# Substitutions in an antibody Fv against an LprI family lysozyme inhibitor

The target is an LprI family lysozyme inhibitor from Xanthomonadaceae.

Target sequence: MEANNRDAAVLRPDYQACIAASGGVTPVMQDCIEAEAEFQAGRLASVYAKLLALLSAGNRAALESEQSAWMREKDAACAWNADEEGQGQRLEGNECALQMTASRADTLEKRLQSP

Starting Fv, each chain numbered sequentially: VH: EVQLQQSGPELEKPGASVKISCMASGYTFTDYDMNWVKQSNGKSLEWIGNIYPGSGNTRYNQKFKDKATLTVDKSSSTAYMQLKSLTSEDSAVYYCARSPPFFGFLGPMDYWGQGTSVTVSS VL: DIVMTQSPATLSVTPGDRVSLSCRASQSVDDILHWYQQKSHESPRLLIKYASISDIPSRFSGSGSGSDFTLSINSVEPEDVGVYYCQNTYYSPSTFGSGTKLEIK

Co-folded model of the target and the binder:
Amino acid sequence: MEANNRDAAVLRPDYQACIAASGGVTPVMQDCIEAEAEFQAGRLASVYAKLLALLSAGNRAALESEQSAWMREKDAACAWNADEEGQGQRLEGNECALQMTASRADTLEKRLQSP
Amino acid sequence: EVQLQQSGPELEKPGASVKISCMASGYTFTDYDMNWVKQSNGKSLEWIGNIYPGSGNTRYNQKFKDKATLTVDKSSSTAYMQLKSLTSEDSAVYYCARSPPFFGFLGPMDYWGQGTSVTVSS
Amino acid sequence: DIVMTQSPATLSVTPGDRVSLSCRASQSVDDILHWYQQKSHESPRLLIKYASISDIPSRFSGSGSGSDFTLSINSVEPEDVGVYYCQNTYYSPSTFGSGTKLEIK
Repeated sequence: MEANNRDAAVLRPDYQACIAASGGVTPVMQDCIEAEAEFQAGRLASVYAKLLALLSAGNRAALESEQSAWMREKDAACAWNADEEGQGQRLEGNECALQMTASRADTLEKRLQSP
Repeated sequence: EVQLQQSGPELEKPGASVKISCMASGYTFTDYDMNWVKQSNGKSLEWIGNIYPGSGNTRYNQKFKDKATLTVDKSSSTAYMQLKSLTSEDSAVYYCARSPPFFGFLGPMDYWGQGTSVTVSS
Repeated sequence: DIVMTQSPATLSVTPGDRVSLSCRASQSVDDILHWYQQKSHESPRLLIKYASISDIPSRFSGSGSGSDFTLSINSVEPEDVGVYYCQNTYYSPSTFGSGTKLEIK
């Protein structure tokens, strides 16, 4: 499994402004990440639904399997150990999940534009 | 064939607790969310919450966070819901239902258990 | 919480009729709306996912996006008697409509 670092997803300017205003305070940064993650998850859900609607039954099943595999990939790649790791690792895990969600939405949007 | 087999009916007194089971077969238990849904008076459906057995992560409807506790046993492919401090308002049919997992939202509930009736005596 | 409003509450029809059941969300849920059928003494069954998708060609079709959704039955049969629910899974908590009961005259 390969991390996609070449096509970093575009996050909203509001997210970047939120992080800048946080002053590096971890709980505030977590709030910024959560808000952007909510937006990107909704975006992913919307483009996924549109793509499913365009696909044949067989290709829908393939996309559904692909999405399940992606979810497992994300959970594995973005895991942290709450028992042994601190706020920094939790922040990194949540940022990882945000980036992967936004990147997945970008990928599916490109597929929707070029079926 | 995907099947969700729930435990049998429960008759309880106010203040008691009950634990309902949902045994899954025919698919990889850890790959799908398990949802719980309350149906009151044979009509009203309310989403209680879900658990993703692959990670153990739970999400709860705020209305039920102090009422329900969701757990799984991966070795037996069984999901559980415990309801505590029962009142007559908890009398309902409770369903487990599988859905594909997505970060940040829920998938459609594509397979449902047969339901477990809980009756709390007055 | 998002309120899902279904209308009519009860629909009495003759076999062969084309019928439409309405579901309205209090805010946009985009296409992230699902339809279920529940027959008497049974658990709900998924009919339509993501507003319009069914894997098996059927008399049931779904349309709509945003806040207004429709389930259509192009020729009602006696086995279609039951209650039909819409569900949003776009927002947490997920919420269901109050249902439309379909009856045959």

Every structure and effect described here rests on computational prediction, not measurement.

## Heavy-chain Phe102 to Leu; light-chain Lys49 to Arg and Tyr90 to Asn

Heavy-chain Phe102 lies against target Tyr48 and Gln67, while light-chain Lys49 pairs with target Glu64 and Tyr90 covers target Gly42. Substituting all three is expected to hurt, so the starting design remains the running best. The variant cannot be placed reliably on the target, leaving the cause unclear.

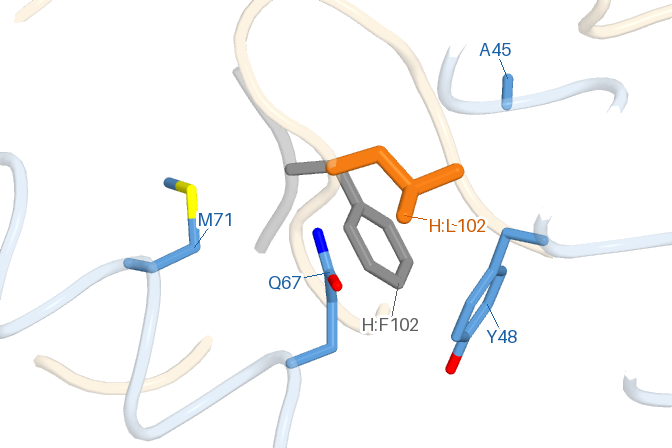
Heavy-chain Phe102 (gray) to Leu (orange), with target Ala45, Tyr48, Gln67 and Met71 (blue). Each close-up shows one of several predicted models, with close polar atoms joined by dashes; the description keeps to bonds found in a majority of the models.

## Heavy-chain Pro101 to Gly and Phe103 to Trp; light-chain Tyr90 to Arg

Heavy-chain Pro101 touches target Met71, and Phe103 meets target Ala37, Lys74, Ala97 and Thr101. Light-chain Tyr90 covers target Gly42. Computed binding goes up, and all three substitutions carry forward.

Trp103 adds target Leu98 to its neighbours, Gly101 only grazes Met71, and Arg90 stays against Gly42. Light-chain Asp30 loses a hydrogen bond to target Ser46. The larger indole may bury more nonpolar surface, but its contribution is not isolated.

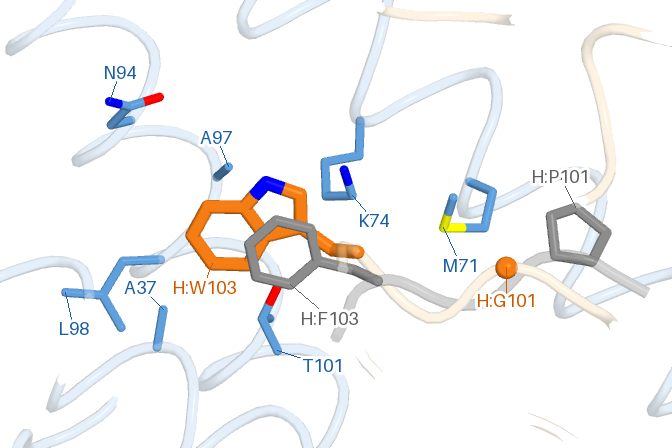
Heavy-chain Phe103 to Trp and Pro101 to Gly, with target residues including Met71, Lys74 and Leu98.

## Heavy-chain Asp31 to Trp; light-chain Ile53 to Val

Asp31 forms a salt bridge with target Arg72, and Ile53 touches target Leu52, Ala53 and Arg60. The substitutions are predicted to be tolerated without gain, and neither is kept. Val53 retains those neighbours, while Trp31 rests against Arg72, perhaps offsetting the lost charge pair.

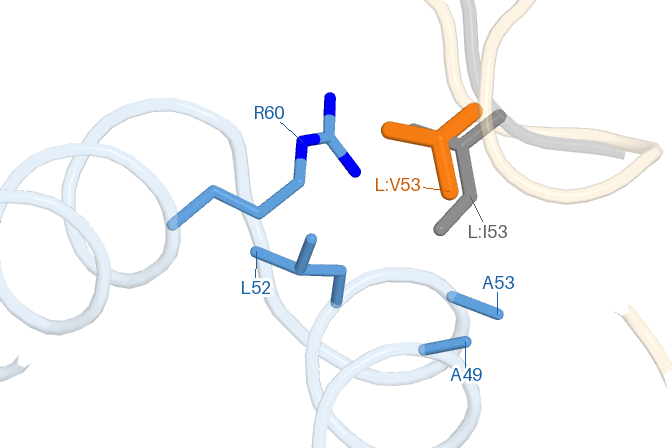
Light-chain Ile53 to Val, with target Ala49, Leu52, Ala53 and Arg60.

## Light-chain Ser52 to Glu, Arg90 to Gln and Ser92 to Asn

Ser52 has no consistent partner, Arg90 meets target Gly42, and Ser92 brushes target Glu38. Predicted affinity is much lower, and the running best stands. The new residues only skim target Ala53, Gly42 and Glu38, respectively. Looser packing at position 90 may contribute, though the contacts hardly explain so large a drop.

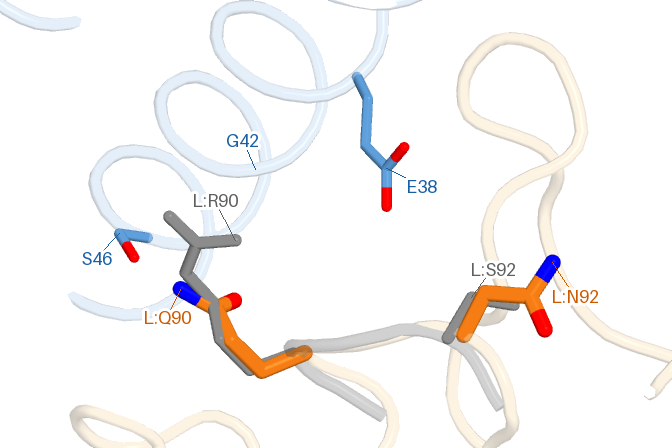
Light-chain Arg90 to Gln and Ser92 to Asn, with target Glu38, Gly42 and Ser46.

## Light-chain Ser54 to Ala

Ser54, in CDR-L2, just reaches target Arg60. Computed binding is essentially unchanged, and serine stays. Alanine makes no lasting contact, suggesting that the original touch matters little.

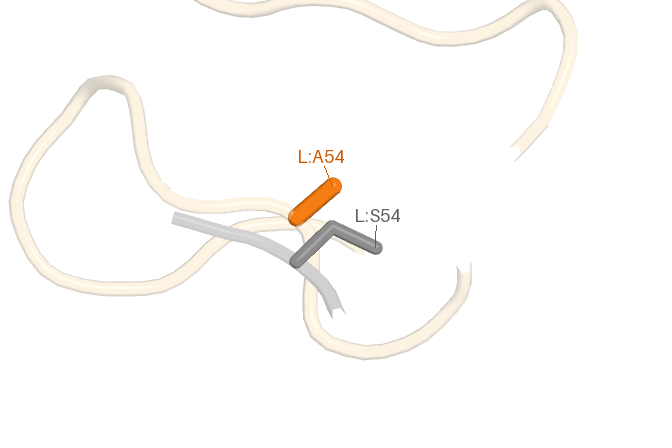
Light-chain Ser54 to Ala, with no target residue near enough to show.

## Light-chain Asp55 to Trp and Ser92 to Asp

Asp55 forms a salt bridge with target Arg60 but also sits near target Glu64, and Ser92 grazes target Glu38. This pair is predicted to be damaging and is dropped. Trp55 finds no stable partner, while Asp92 remains beside Glu38. Either the lost bridge or repulsion between these two carboxylates could be responsible.

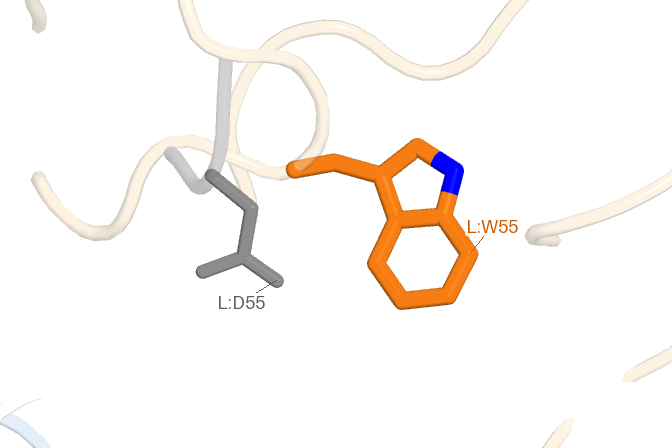
Light-chain Asp55 to Trp, with the earlier binder overlaid on the new pose and no target residue in range.

## Light-chain Tyr50 to Phe

Tyr50, in CDR-L2, lies against target Tyr48, Ala49 and Leu52. Removing its hydroxyl leaves predicted affinity about level, so tyrosine is retained. Phenylalanine keeps Tyr48 and Ala49 but loses Leu52, implying that both the hydroxyl and that contact are dispensable.

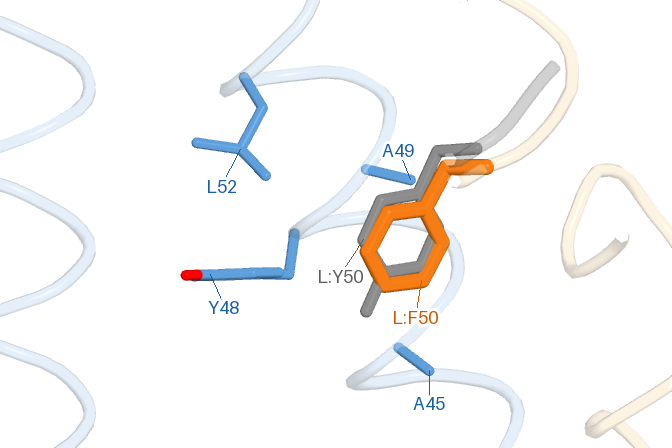
Light-chain Tyr50 to Phe, with target Ala45, Tyr48, Ala49 and Leu52.

## Light-chain Arg90 to Gly

Arg90, in CDR-L3, rests over target Gly42. Computed binding goes down with this single substitution, and arginine stays. Gly90 no longer holds contact with the target. Because Gly42 leaves its helix backbone exposed, covering it probably requires a long side chain from the binder.

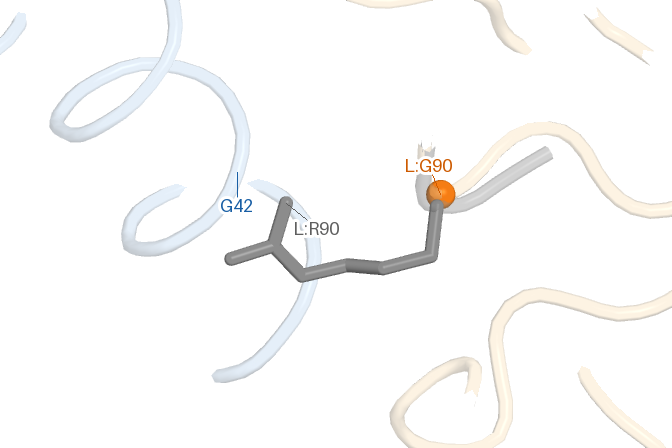
Light-chain Arg90 to Gly, with target Gly42.

## Heavy-chain Tyr52 to His and Gly54 to Ser

In CDR-H2, Tyr52 leans on target Asp75, and Gly54 has no regular partner. The variant is predicted to be advantageous and becomes the running best.

His52 and Ser54 both hydrogen-bond to Asp75, and the histidine also touches target Met71. Two donors plausibly suit this carboxylate better than packing alone, although neither substitution can be credited separately.

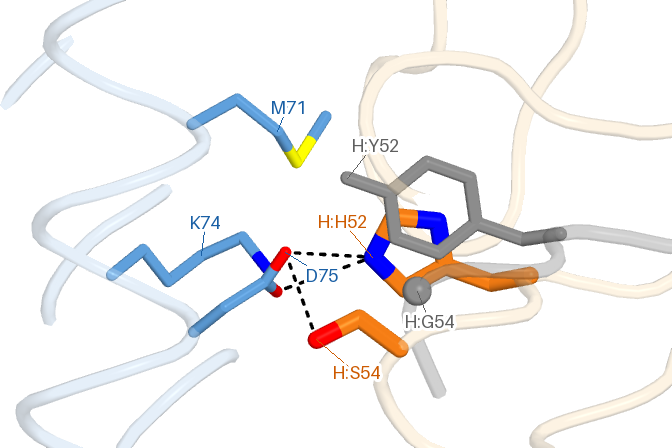
Heavy-chain Tyr52 to His and Gly54 to Ser, with target Met71, Lys74 and Asp75.

## Light-chain Ile32 to Met, Ile53 to Thr and Arg90 to Trp

Ile32 meets target Ala45, Ile53 meets target Leu52 and Arg60, and Arg90 covers target Gly42. Together the substitutions are expected to hurt, and none is adopted.

Met32 adds target Ser46, Trp90 keeps Gly42, and Thr53 loses Leu52. Heavy-chain Asp31 gains packing against target Arg72, and light-chain Ser54 gains a backbone hydrogen bond with Arg60. Losing the nonpolar Leu52 contact may outweigh these additions, but the cause is unresolved.

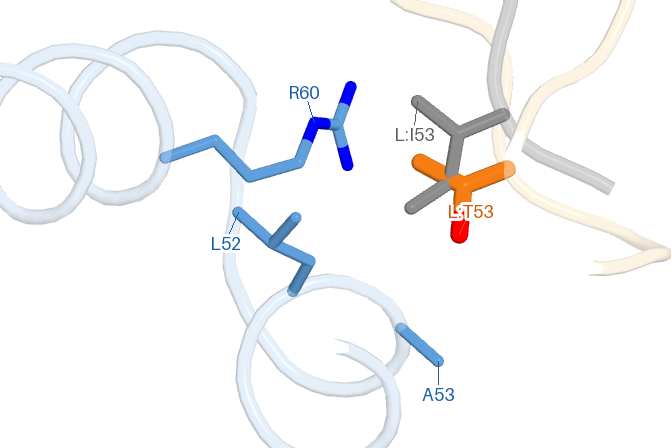
Light-chain Ile53 to Thr, with target Leu52, Ala53 and Arg60.

## Light-chain Tyr50 to Val

Tyr50 still contacts target Tyr48, Ala49 and Leu52. With valine, predicted affinity is much higher, giving a new running best.

Val50 itself touches only Ala49. However, heavy-chain Phe102 gains contact with target Glu64 and a backbone hydrogen bond with target Gln67, while heavy-chain Trp103 now reaches Ala49. Since phenylalanine at position 50 makes little difference, the likely benefit is removal of the ring, which may let CDR-H3 settle against the target helices.

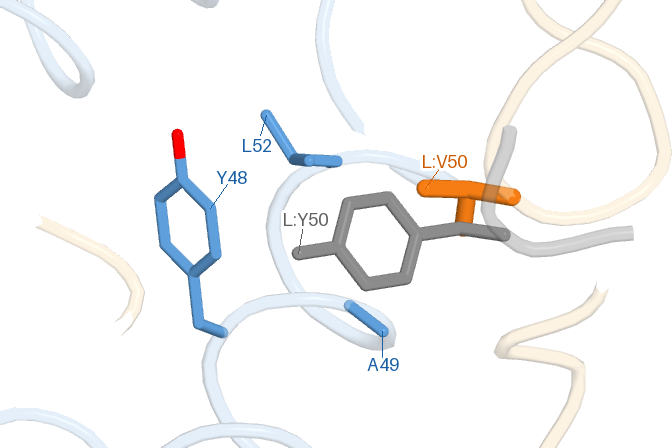
Light-chain Tyr50 to Val, with target Tyr48, Ala49 and Leu52.

## Heavy-chain Asp31 to Trp and Phe102 to Leu

Asp31 pairs with target Arg72, and Phe102 engages target Tyr48, Glu64 and Gln67. Computed binding goes down, so both are retained.

Trp31 touches Arg72 without a salt bridge, and Leu102 shifts to target Leu44 and Trp70. Elsewhere in the heavy chain, His52 loses packing with target Met71 and Asp75, Trp103 exchanges target Ala45 for Ala37 and Asn94, and Phe105 picks up Ala45. Because Trp31 is tolerated in an earlier combination, a CDR-H3 rearrangement caused by leucine is the likelier, though unproven, explanation.

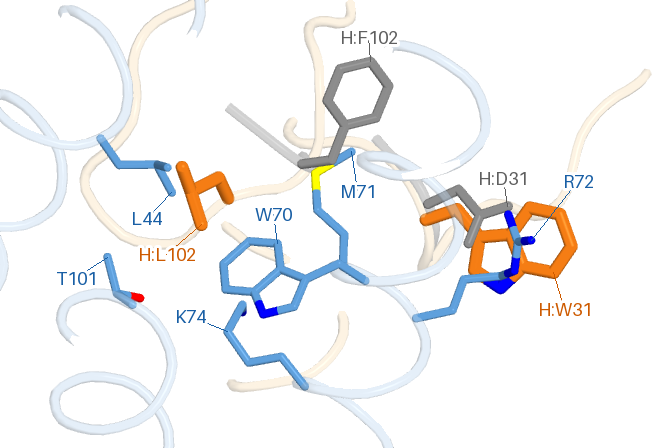
Heavy-chain Phe102 to Leu and Asp31 to Trp, with the earlier binder overlaid on the new pose near target Leu44, Trp70 and Arg72.

## Heavy-chain Phe105 to Tyr

Phe105, in CDR-H3, spans target Glu38, Ala41 and Gly42. The substitution is predicted to be neutral and is not kept. Tyrosine adds a hydrogen bond to Glu38 and contact with target Ala45, gains that may merely repay the cost of stripping water from the polar groups.

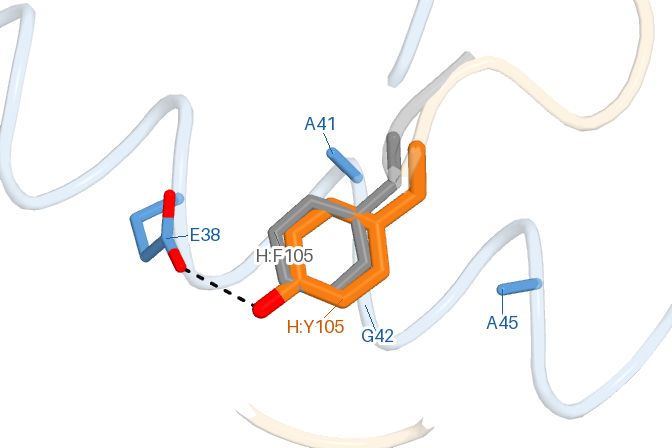
Heavy-chain Phe105 to Tyr, with target Glu38, Ala41, Gly42 and Ala45.

## Heavy-chain Asn57 to Gln

Asn57, in CDR-H2, hydrogen-bonds to target Asn94. Computed binding hardly moves, and the running best stands. The longer glutamine makes no persistent contact, so that bond appears to contribute little.

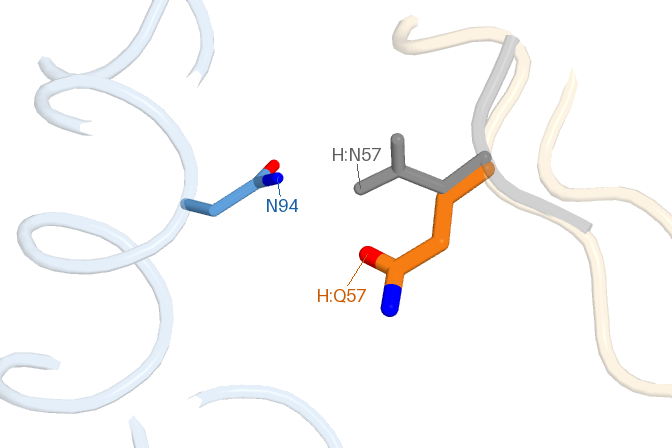
Heavy-chain Asn57 to Gln, with target Asn94.

## The resulting design and what the predictions favor

The overall best carries heavy-chain His52, Ser54, Gly101 and Trp103 with light-chain Val50 and Arg90. Its predicted affinity is much higher than the starting design's, and its interface is modelled with confidence.

Final sequence: VH: EVQLQQSGPELEKPGASVKISCMASGYTFTDYDMNWVKQSNGKSLEWIGNIHPSSGNTRYNQKFKDKATLTVDKSSSTAYMQLKSLTSEDSAVYYCARSPGFWGFLGPMDYWGQGTSVTVSS VL: DIVMTQSPATLSVTPGDRVSLSCRASQSVDDILHWYQQKSHESPRLLIKVASISDIPSRFSGSGSGSDFTLSINSVEPEDVGVYYCQNTRYSPSTFGSGTKLEIK

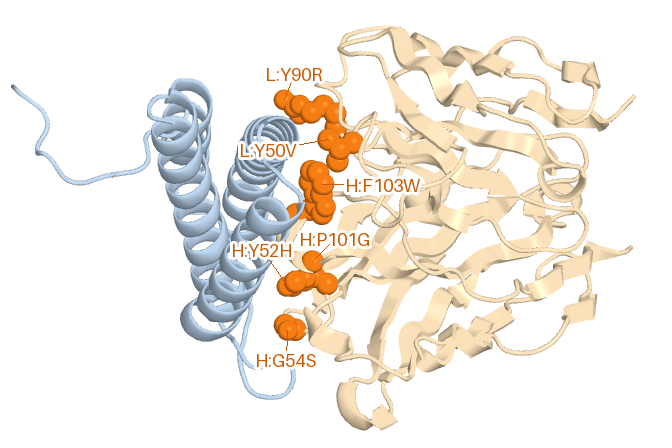
The final complex, with the target pale blue, the binder pale orange and substituted side chains as orange spheres.

The predictions favor an aromatic CDR-H3 laid against the target helices. Heavy-chain Phe102 engages target Tyr48, Glu64 and Gln67, and Phe105, where tyrosine also serves, covers target Glu38, Ala41 and Gly42. Trp103 ends up on target Ala45, Tyr48, Ala49 and Leu52, a different patch from the one it first occupies. A small nonpolar residue at light-chain position 50 appears to give this loop room.

Around that core, the predictions favor hydrogen-bond donors at heavy-chain positions 52 and 54 facing target Asp75, and a long side chain such as light-chain Arg90 over target Gly42. Nonpolar light-chain Ile32 and Ile53 cover target Ala45 and Leu52, respectively. Heavy-chain Asp31 pairs with target Arg72, and light-chain Asp30 again hydrogen-bonds to target Ser46.

The predictions argue against an aromatic ring at light-chain position 50 and glycine at position 90. Less certainly, because they appear only in combinations, they disfavor heavy-chain Leu102 and light-chain Thr53, Trp55, Gln90 and Asp92. An extra contact alone does not reliably raise computed binding, whereas trimming one side chain can, apparently by letting its neighbours fit better.